Engineer: The target is a DUF2695 domain-containing protein from Campylobacter.

Target sequence: MPELGDKFMQLFEILDAQLHEHGCDHSLKLTEQILVNLGVKDVLSVLAWLEEQGGYCDCEVMLNVEQKFEYLD

Starting binder sequence: SAEIRKAMRLMMLDIMANVDKVFPKVPKHIVRELKHAIIDVLYANLRENPDGRLSPKKIIKDVLRELRGNPNLRGLAKDVEKILRKVLKKHLN

This is the structural model for those sequences.
């Protein structure tokens, strides 16, 4: 899913800002909203993949998952 | 600012790595709950101080209050205080 690479980078930037604004309610609420707004076609599959990587909530996406993308560019 | 957010994320990662090192025998769900409590306090402190001028003393006080109010976490408070004093000194001067 090479096209998702750009959307993941946009996700992480937006999610970081929203977590600082709102905090985490310990769900994937913000992540889901952002993926929908970015036009991701299969949001549920992306959320399941994020959980497999250790992202069970919005803060875990930023702390556990984002670091896996820092080298892929 | 993006620079402040990045600095905060790096500090959070350092705290989380220390939690994993200090508590290798604590059940994973307790460690995860502890990490969330610390992260919640850090985000709340940054919202109160968006310029990034965070008080290590206030952060430690807020975390310990959160841990003492949670029966699953209160037994970890002393070791968590040690982690926070080390990591916050490193990142917040």
């Amino acid at each position: 899913m090479p096209e998702l690479g750009d959307k993941f980078m946009q996700l992480f930037e937006i999610l970081d800002a929203q977590l600082h604004e709102h905090g985490c309610d310990h769900s994937l609420k913000l992540t889901e909203q952002i993926l929908v707004n970015l036009g991701v076609k299969d949001v549920l599959s992306v959320l399941a993949w994020l959980e497999e990587q250790g992202g069970y909530c919005d803060c875990e996406v930023m702390l556990n998952v984002e670091q896996k993308f820092e080298y892929l560019d | 600012s993006a620079e402040i957010r990045k600095a905060m994320r790096l500090m959070m990662l350092d705290i989380m790595a220390n939690v994993d090192k200090v508590f290798p025998k604590v059940p994973k769900h307790i460690v995860r709950e502890l990490k969330h409590a610390i992260i919640d306090v850090l985000y709340a402190n940054l919202r109160e101080n968006p310029d990034g001028r965070l008080s290590p003393k206030k952060i430690i006080k807020d975390v310990l209050r959160e841990l003492r109010g949670n029966p699953n976490l209160r037994g970890l408070a002393k070791d968590v205080e040690k982690i926070l004093r080390k990591v916050l000194k490193k990142h917040l001067n």

Analyst: All structures and outcomes here are computed predictions, with no experimental check.

Engineer: The first round is Asn45Gln, in the binder's helix 2, where Asn45 has no steady contact with the target. What happens?

Analyst: It is predicted to be neutral, and the starting design remains the parent sequence. Gln45 makes no lasting contact either, so the longer amide probably matters little. Elsewhere, binder Arg5 stops packing against target Ala17.

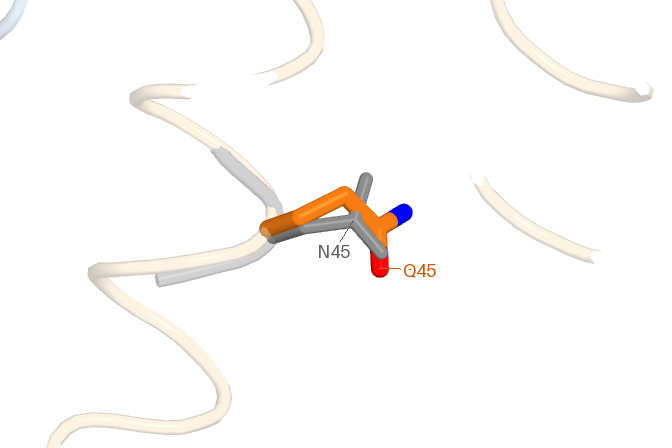
Asn45Gln, with the old side chain gray and the new one orange; target residues, blue in close-ups, are too distant to appear here. In every panel, a dashed line is a polar contact in that particular model; a bond that most other predictions lack is treated as absent in the text.

Engineer: What about Leu13Tyr + Tyr43Asn? Leu13, in helix 1, rests against target Leu63, and Tyr43, in helix 2, against target Leu19, His20 and Gly23.

Analyst: The pair underperforms in silico and is dropped. The binder can no longer be placed with confidence. Asparagine may be too small to replace the ring at 43, or tyrosine may fit poorly at 13, but their effects cannot be separated.

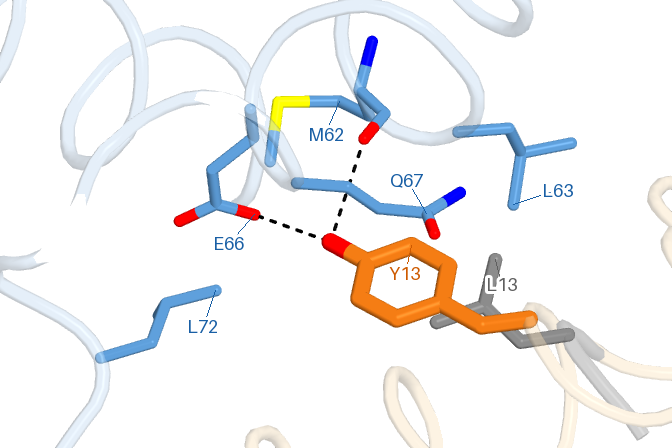
Leu13Tyr, with target Met62, Leu63, Glu66, Gln67 and Leu72.

Engineer: And Met12Tyr + Leu13Phe, in helix 1? Met12 only grazes target Leu63, while Leu13 packs against it.

Analyst: The predicted effect is negative, so the parent sequence stays. No reliable binding arrangement emerges. Two adjacent aromatic rings may crowd the surface around target Leu63, though either mutation alone could be responsible.

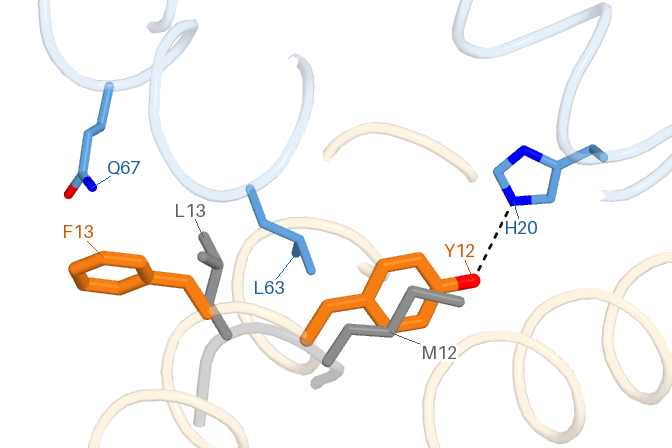
Met12Tyr + Leu13Phe, with target His20, Leu63 and Gln67.

Engineer: Binder His36, in helix 2, hydrogen-bonds to target His26 and Glu60 and lies against His26 and Cys57. How does His36Pro fare?

Analyst: It is predicted to be deleterious and is not kept. The docking becomes uncertain. Proline cannot make those side-chain hydrogen bonds, and it lacks the backbone NH that a helix relies on, so it probably costs both contacts and local structure.

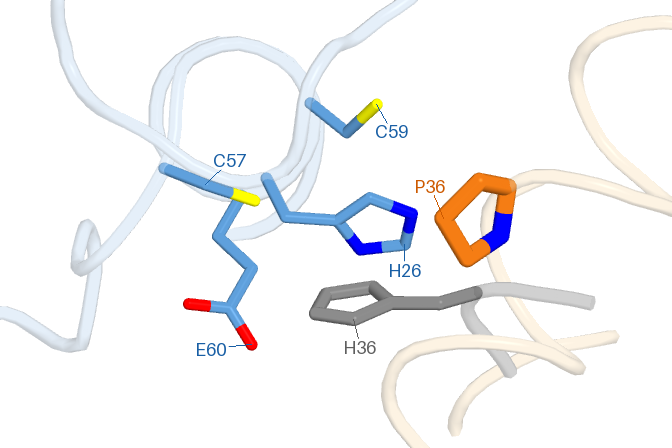
His36Pro, with target His26, Cys57, Cys59 and Glu60.

Engineer: What does Asp40Phe + Arg47His do? Both are in helix 2, where Asp40 hydrogen-bonds to target His26 and Arg47 leans on target His20 and Glu21.

Analyst: It is expected to reduce affinity and is set aside. The modelled complex is too uncertain to show new contacts. Phenylalanine cannot keep the aspartate's hydrogen bond, and histidine has less reach than arginine, so either could contribute.

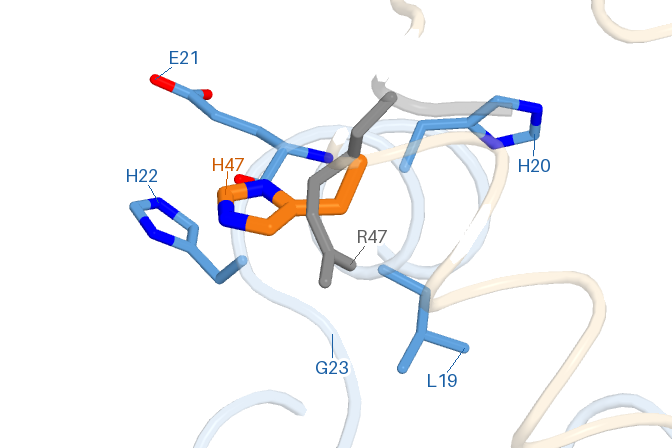
Arg47His, with target Leu19, His20, Glu21, His22 and Gly23.

Engineer: Next is Arg5Leu + Asp40Leu + Leu46Thr. Arg5, in helix 1, forms a salt bridge with target Asp16 and packs against Asp16, Ala17 and His20. In helix 2, Asp40 bonds to target His26 and Leu46 touches target His20. What is the result?

Analyst: This variant is predicted to bind worse and is discarded. It has no dependable position on the target. Leucine can supply neither the salt bridge nor the hydrogen bond, and threonine offers less nonpolar surface, but which loss matters is unresolved.

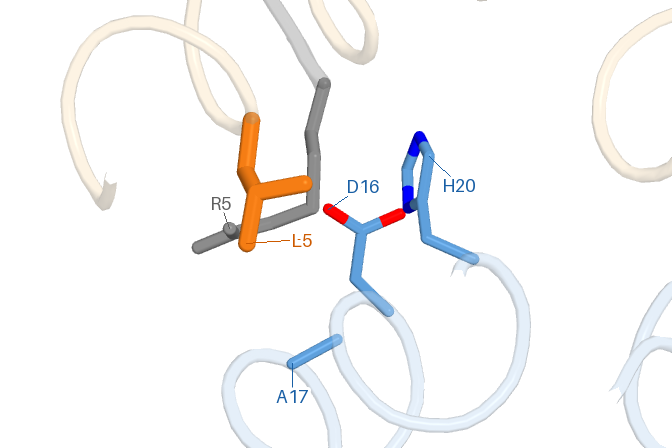
Arg5Leu, with target Asp16, Ala17 and His20.

Engineer: What about Arg47Phe alone, replacing the arginine that lies against target His20 and Glu21?

Analyst: It underperforms in silico, so Arg47 stays. The binding mode is again unclear. A flexible, positive side chain may suit the neighborhood of target Glu21 better than a ring, which would also fit the round containing Arg47His.

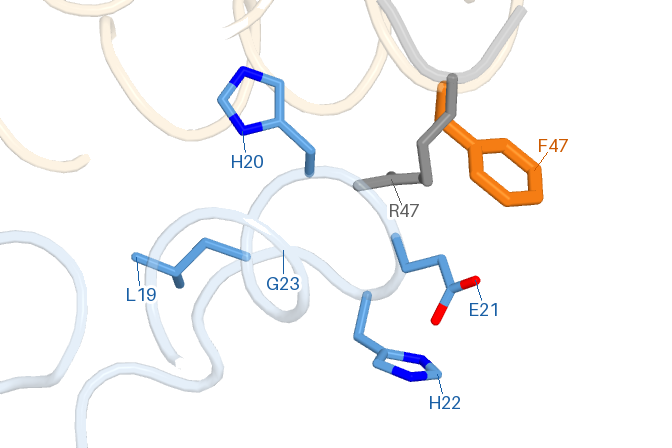
Arg47Phe, with target Leu19, His20, Glu21, His22 and Gly23.

Engineer: Leu13Arg puts a charge where helix 1 meets target Leu63. How does it compare?

Analyst: It outperforms the parent sequence in silico and takes its place. Arg13 still packs against target Leu63, and adds packing with Gln67, hydrogen bonds to the backbone of Met62 and Leu63, and a salt bridge with Glu66. Binder Arg9 also gains a salt bridge to target Glu66. Arginine's hydrocarbon stem probably does the leucine's job while its charged tip reaches polar partners.

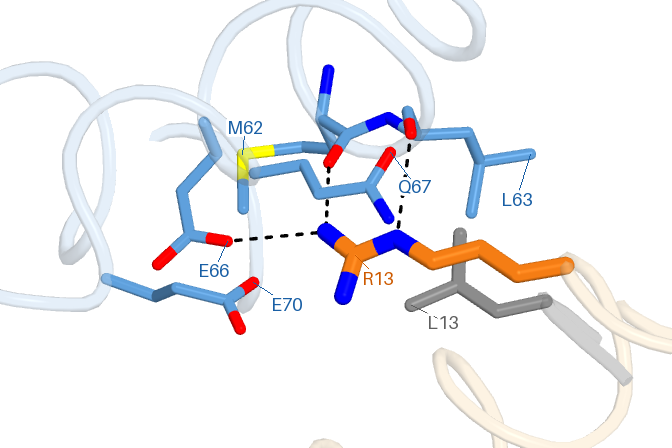
Leu13Arg, with target Met62, Leu63, Glu66, Gln67 and Glu70.

Engineer: And Arg32Gln + Tyr43His + Arg47Asn, along helix 2? Arg32 forms a salt bridge with target Glu60, Tyr43 covers target Leu19, His20 and Gly23, and Arg47 touches target His20 and Glu21.

Analyst: The predicted effect is strongly negative, and none is kept. No convincing complex forms in the prediction. Removing two positive charges facing an acidic target while shrinking the ring may weaken several parts of the interface at once.

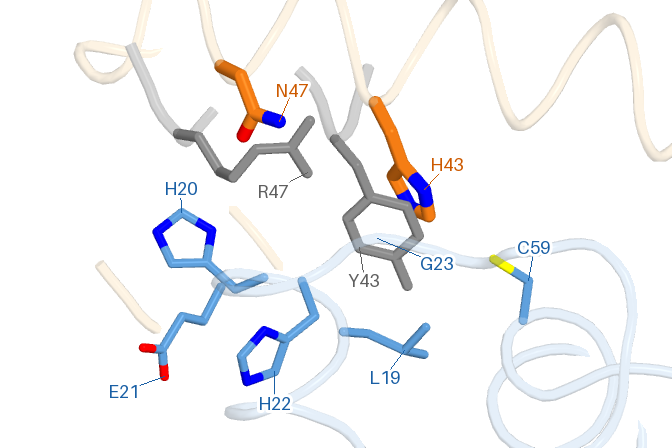
Tyr43His + Arg47Asn, with target Leu19, His20, Glu21, His22, Gly23 and Cys59.

Engineer: Binder Arg9, in helix 1, now forms salt bridges with target Asp16 and Glu66 and contacts Met62 and Leu63. What does Arg9Trp do?

Analyst: It is expected to reduce affinity, so Arg9 remains. The binder's placement becomes doubtful. Tryptophan offers nonpolar surface but no charge to link the two acidic residues, which is the likely cost.

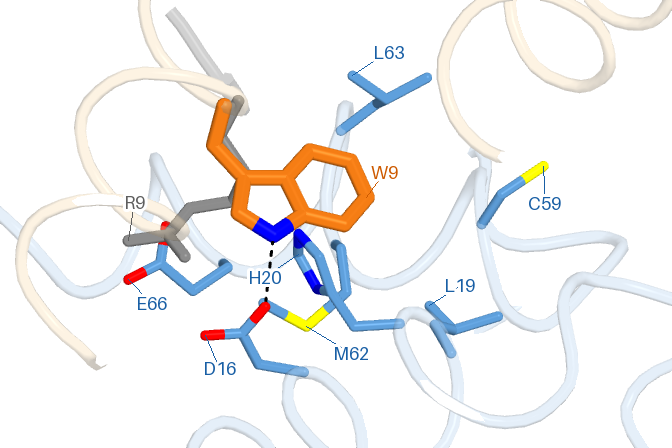
Arg9Trp, with target residues including Asp16, Met62, Leu63 and Glu66.

Engineer: How about Arg5Gln + Met16Tyr, in helix 1? Arg5 pairs with target Asp16 and touches Ala17 and His20, while binder Met16 has no stable contact.

Analyst: The pair is predicted to bind far worse and is rejected. Its orientation on the target is unresolved. Losing the salt bridge would fit the round containing Arg5Leu, but neither round isolates position 5, and the new tyrosine may contribute.

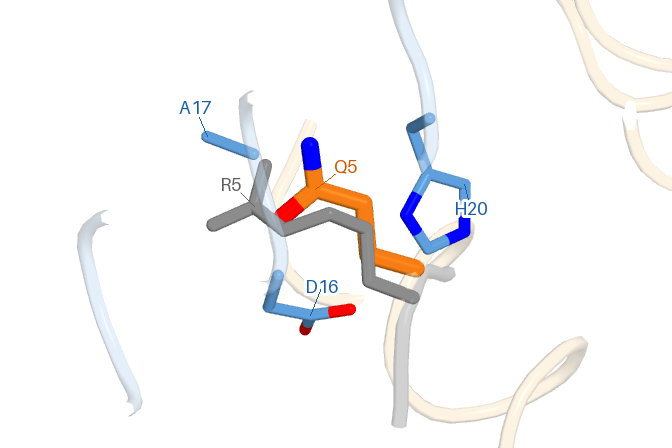
Arg5Gln, with target Asp16, Ala17 and His20.

Engineer: In this parent sequence, Met12 in helix 1 packs against target Leu63. What happens with Met12Ala?

Analyst: It is predicted to be deleterious, so Met12 stays. Ala12 only brushes target Leu63, suggesting that a methyl group is too short to cover it. Elsewhere, binder Arg47 gains a hydrogen bond to the backbone of target His20 and loses its packing with Glu21.

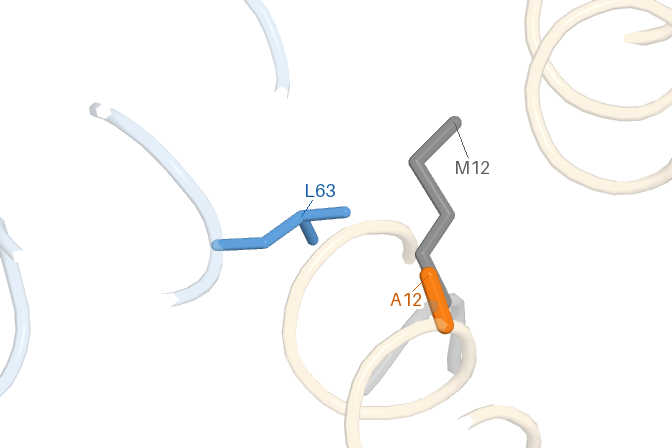
Met12Ala, with target Leu63.

Engineer: And Tyr43His by itself, where helix 2 meets target Leu19, His20 and Gly23?

Analyst: It underperforms in silico and is not carried forward. There is no trustworthy docking to inspect. The smaller, more polar ring probably covers this patch less well, consistent with both earlier rounds that replace Tyr43.

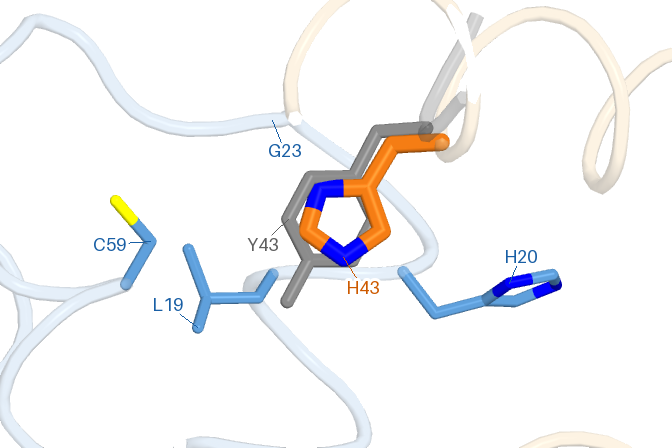
Tyr43His, with target Leu19, His20, Gly23 and Cys59.

Engineer: What about Arg13Trp? Arg13 bonds to the backbone of target Met62 and Leu63, packs against Leu63 and Gln67, and pairs with Glu66.

Analyst: It is expected to reduce affinity sharply, so Arg13 is retained. The prediction no longer settles on a clear complex. A rigid, neutral ring probably cannot reproduce arginine's polar network. Tyrosine and phenylalanine here point the same way, although both come with other mutations.

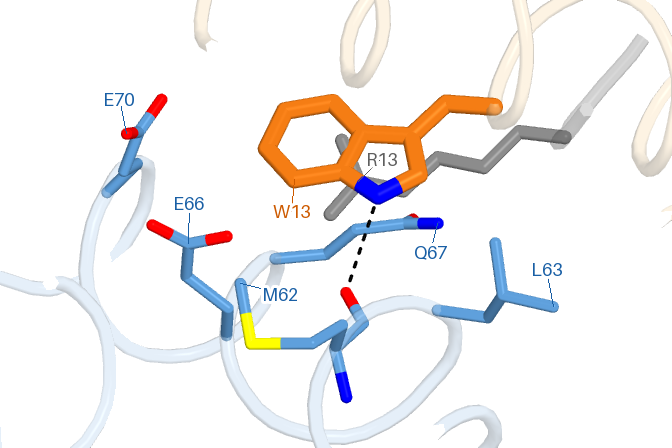
Arg13Trp, with target Met62, Leu63, Glu66, Gln67 and Glu70.

Engineer: Arg32Pro changes the helix 2 residue that forms a salt bridge with target Glu60. How does it do?

Analyst: The predicted effect is negative, and the parent sequence stands. Pro32 has no persistent contact with the target. The missing salt bridge is a likely cause, and proline may also disturb the helix.

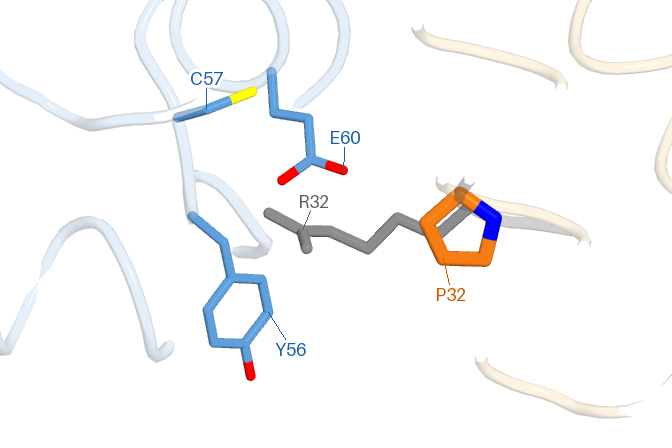
Arg32Pro, with target Tyr56, Cys57 and Glu60.

Engineer: Next is Ala2Lys + Leu46Phe + Lys58Arg, in helices 1, 2 and 3 respectively. Leu46 touches target His20, and the other two have no steady contact. What follows?

Analyst: The combination is predicted to be beneficial and becomes the parent sequence. Lys2 packs against target Glu13 and forms a salt bridge with it, Phe46 rests on target His20, and Arg58 still has no steady partner. The added charge pair or the ring against histidine could explain the gain, but no single mutation can be credited.

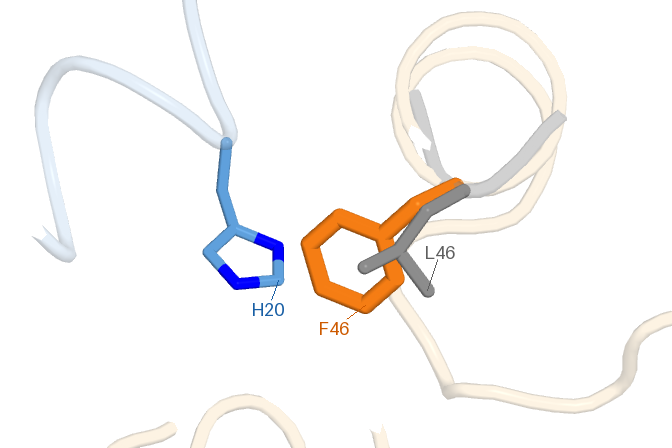
Leu46Phe, with target His20.

Engineer: Binder Ile39, in helix 2, sits against target Cys59 and Leu63. What does Ile39Arg do?

Analyst: It is expected to enhance affinity and joins the parent sequence. Arg39 keeps both contacts and adds a salt bridge with target Glu60. Binder Asp40 gains packing against target His26, and binder Tyr43 against target Cys59, while binder His36 loses its hydrogen bond to target Glu60. As at position 13, arginine seems to preserve packing while reaching a nearby carboxylate.

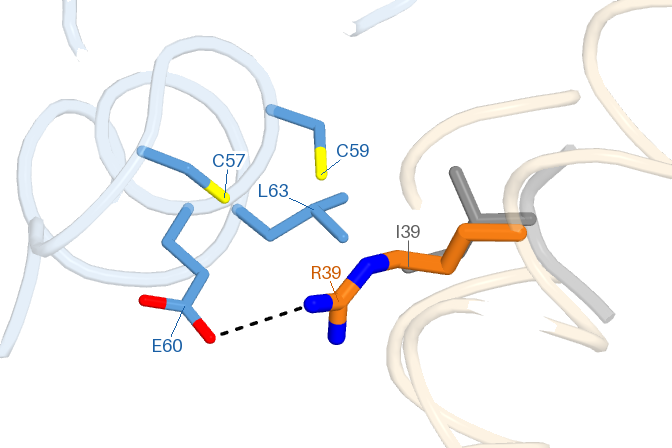
Ile39Arg, with target Cys57, Cys59, Glu60 and Leu63.

Engineer: And Lys2Ala + Arg13Lys + Arg32Thr? Lys2 pairs with target Glu13, and Arg32 with target Glu60. Arg13 now forms salt bridges with target Glu66 and Glu70, alongside its packing and backbone hydrogen bonds.

Analyst: This variant underperforms by a wide margin in silico and is dropped. Where it would sit is unclear. Alanine and threonine cannot form salt bridges, and lysine keeps the charge without arginine's broad hydrogen-bonding group. Any of these may contribute.

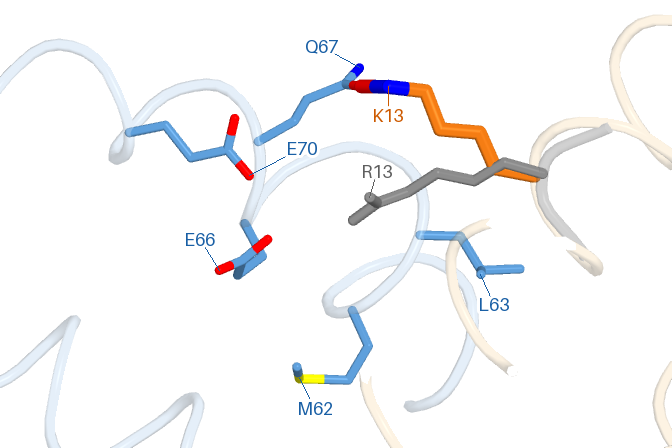
Arg13Lys, with target Met62, Leu63, Glu66, Gln67 and Glu70.

Engineer: What about Glu3Pro + Met8Asn, in helix 1? Glu3 has no steady contact, and Met8 lies against target His20.

Analyst: The pair is predicted to bind better and is carried forward. Asn8 hydrogen-bonds to target His20, while Pro3 makes no lasting contact. Binder Tyr43 picks up packing with target Gly23, and binder Arg47 loses its contact with target Glu21. The hydrogen bond may help, and proline is often tolerated in a helix's first turn, but neither mutation is tested alone.

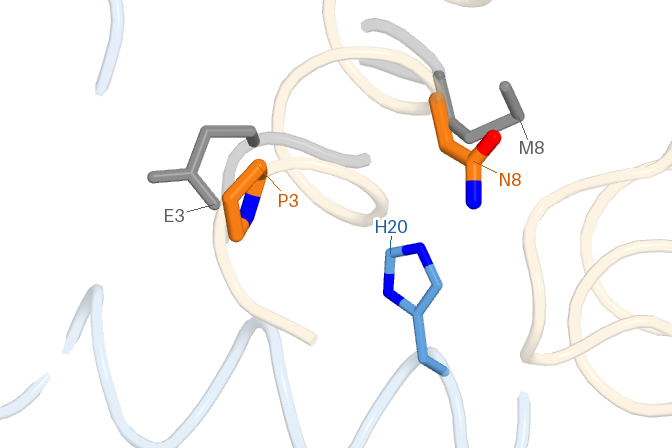
Glu3Pro + Met8Asn, with target His20.

Engineer: Which design is best overall?

Analyst: The one carrying Ala2Lys + Glu3Pro + Met8Asn + Leu13Arg + Ile39Arg + Leu46Phe + Lys58Arg. It far outperforms the starting design in silico, and its interface is predicted with confidence.

Final sequence: SKPIRKANRLMMRDIMANVDKVFPKVPKHIVRELKHAIRDVLYANFRENPDGRLSPKRIIKDVLRELRGNPNLRGLAKDVEKILRKVLKKHLN

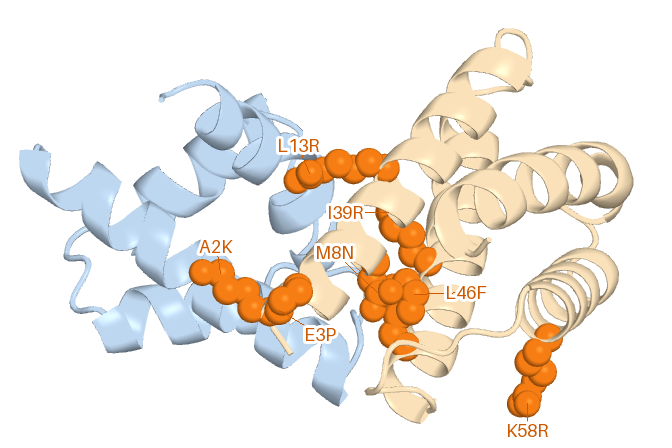
The whole final complex, with the target pale blue, the binder pale orange and side chains that differ from the start as orange spheres.

Engineer: What does this target want from a binder?

Analyst: The predictions favor long, positive side chains facing its acidic residues. On helix 1, Lys2 and Arg5 reach target Glu13, Arg5 and Arg9 reach target Asp16, and Arg9 and Arg13 reach target Glu66 and Glu70. On helix 2, Arg32 and Arg39 pair with target Glu60. The clearest evidence is at binder positions 13 and 39, where a single change to arginine keeps nonpolar packing and adds a salt bridge.

They also favor a nonpolar side chain long enough to cover target Leu63, as Met12 does, and tyrosine at 43 against target Leu19, His20, Gly23 and Cys59. Binder His36 and Asp40 supply packing and a hydrogen bond at target His26. Asn8 and Phe46 give target His20 a polar partner and a ring, though their individual value is uncertain.

The predictions argue against aromatic rings at binder positions 9 and 13, smaller side chains at 12 and 43, proline at 32 or 36, and removing the charges that form salt bridges. Phenylalanine at 47 is also disfavored, even though Arg47 is not among the final design's steady contacts.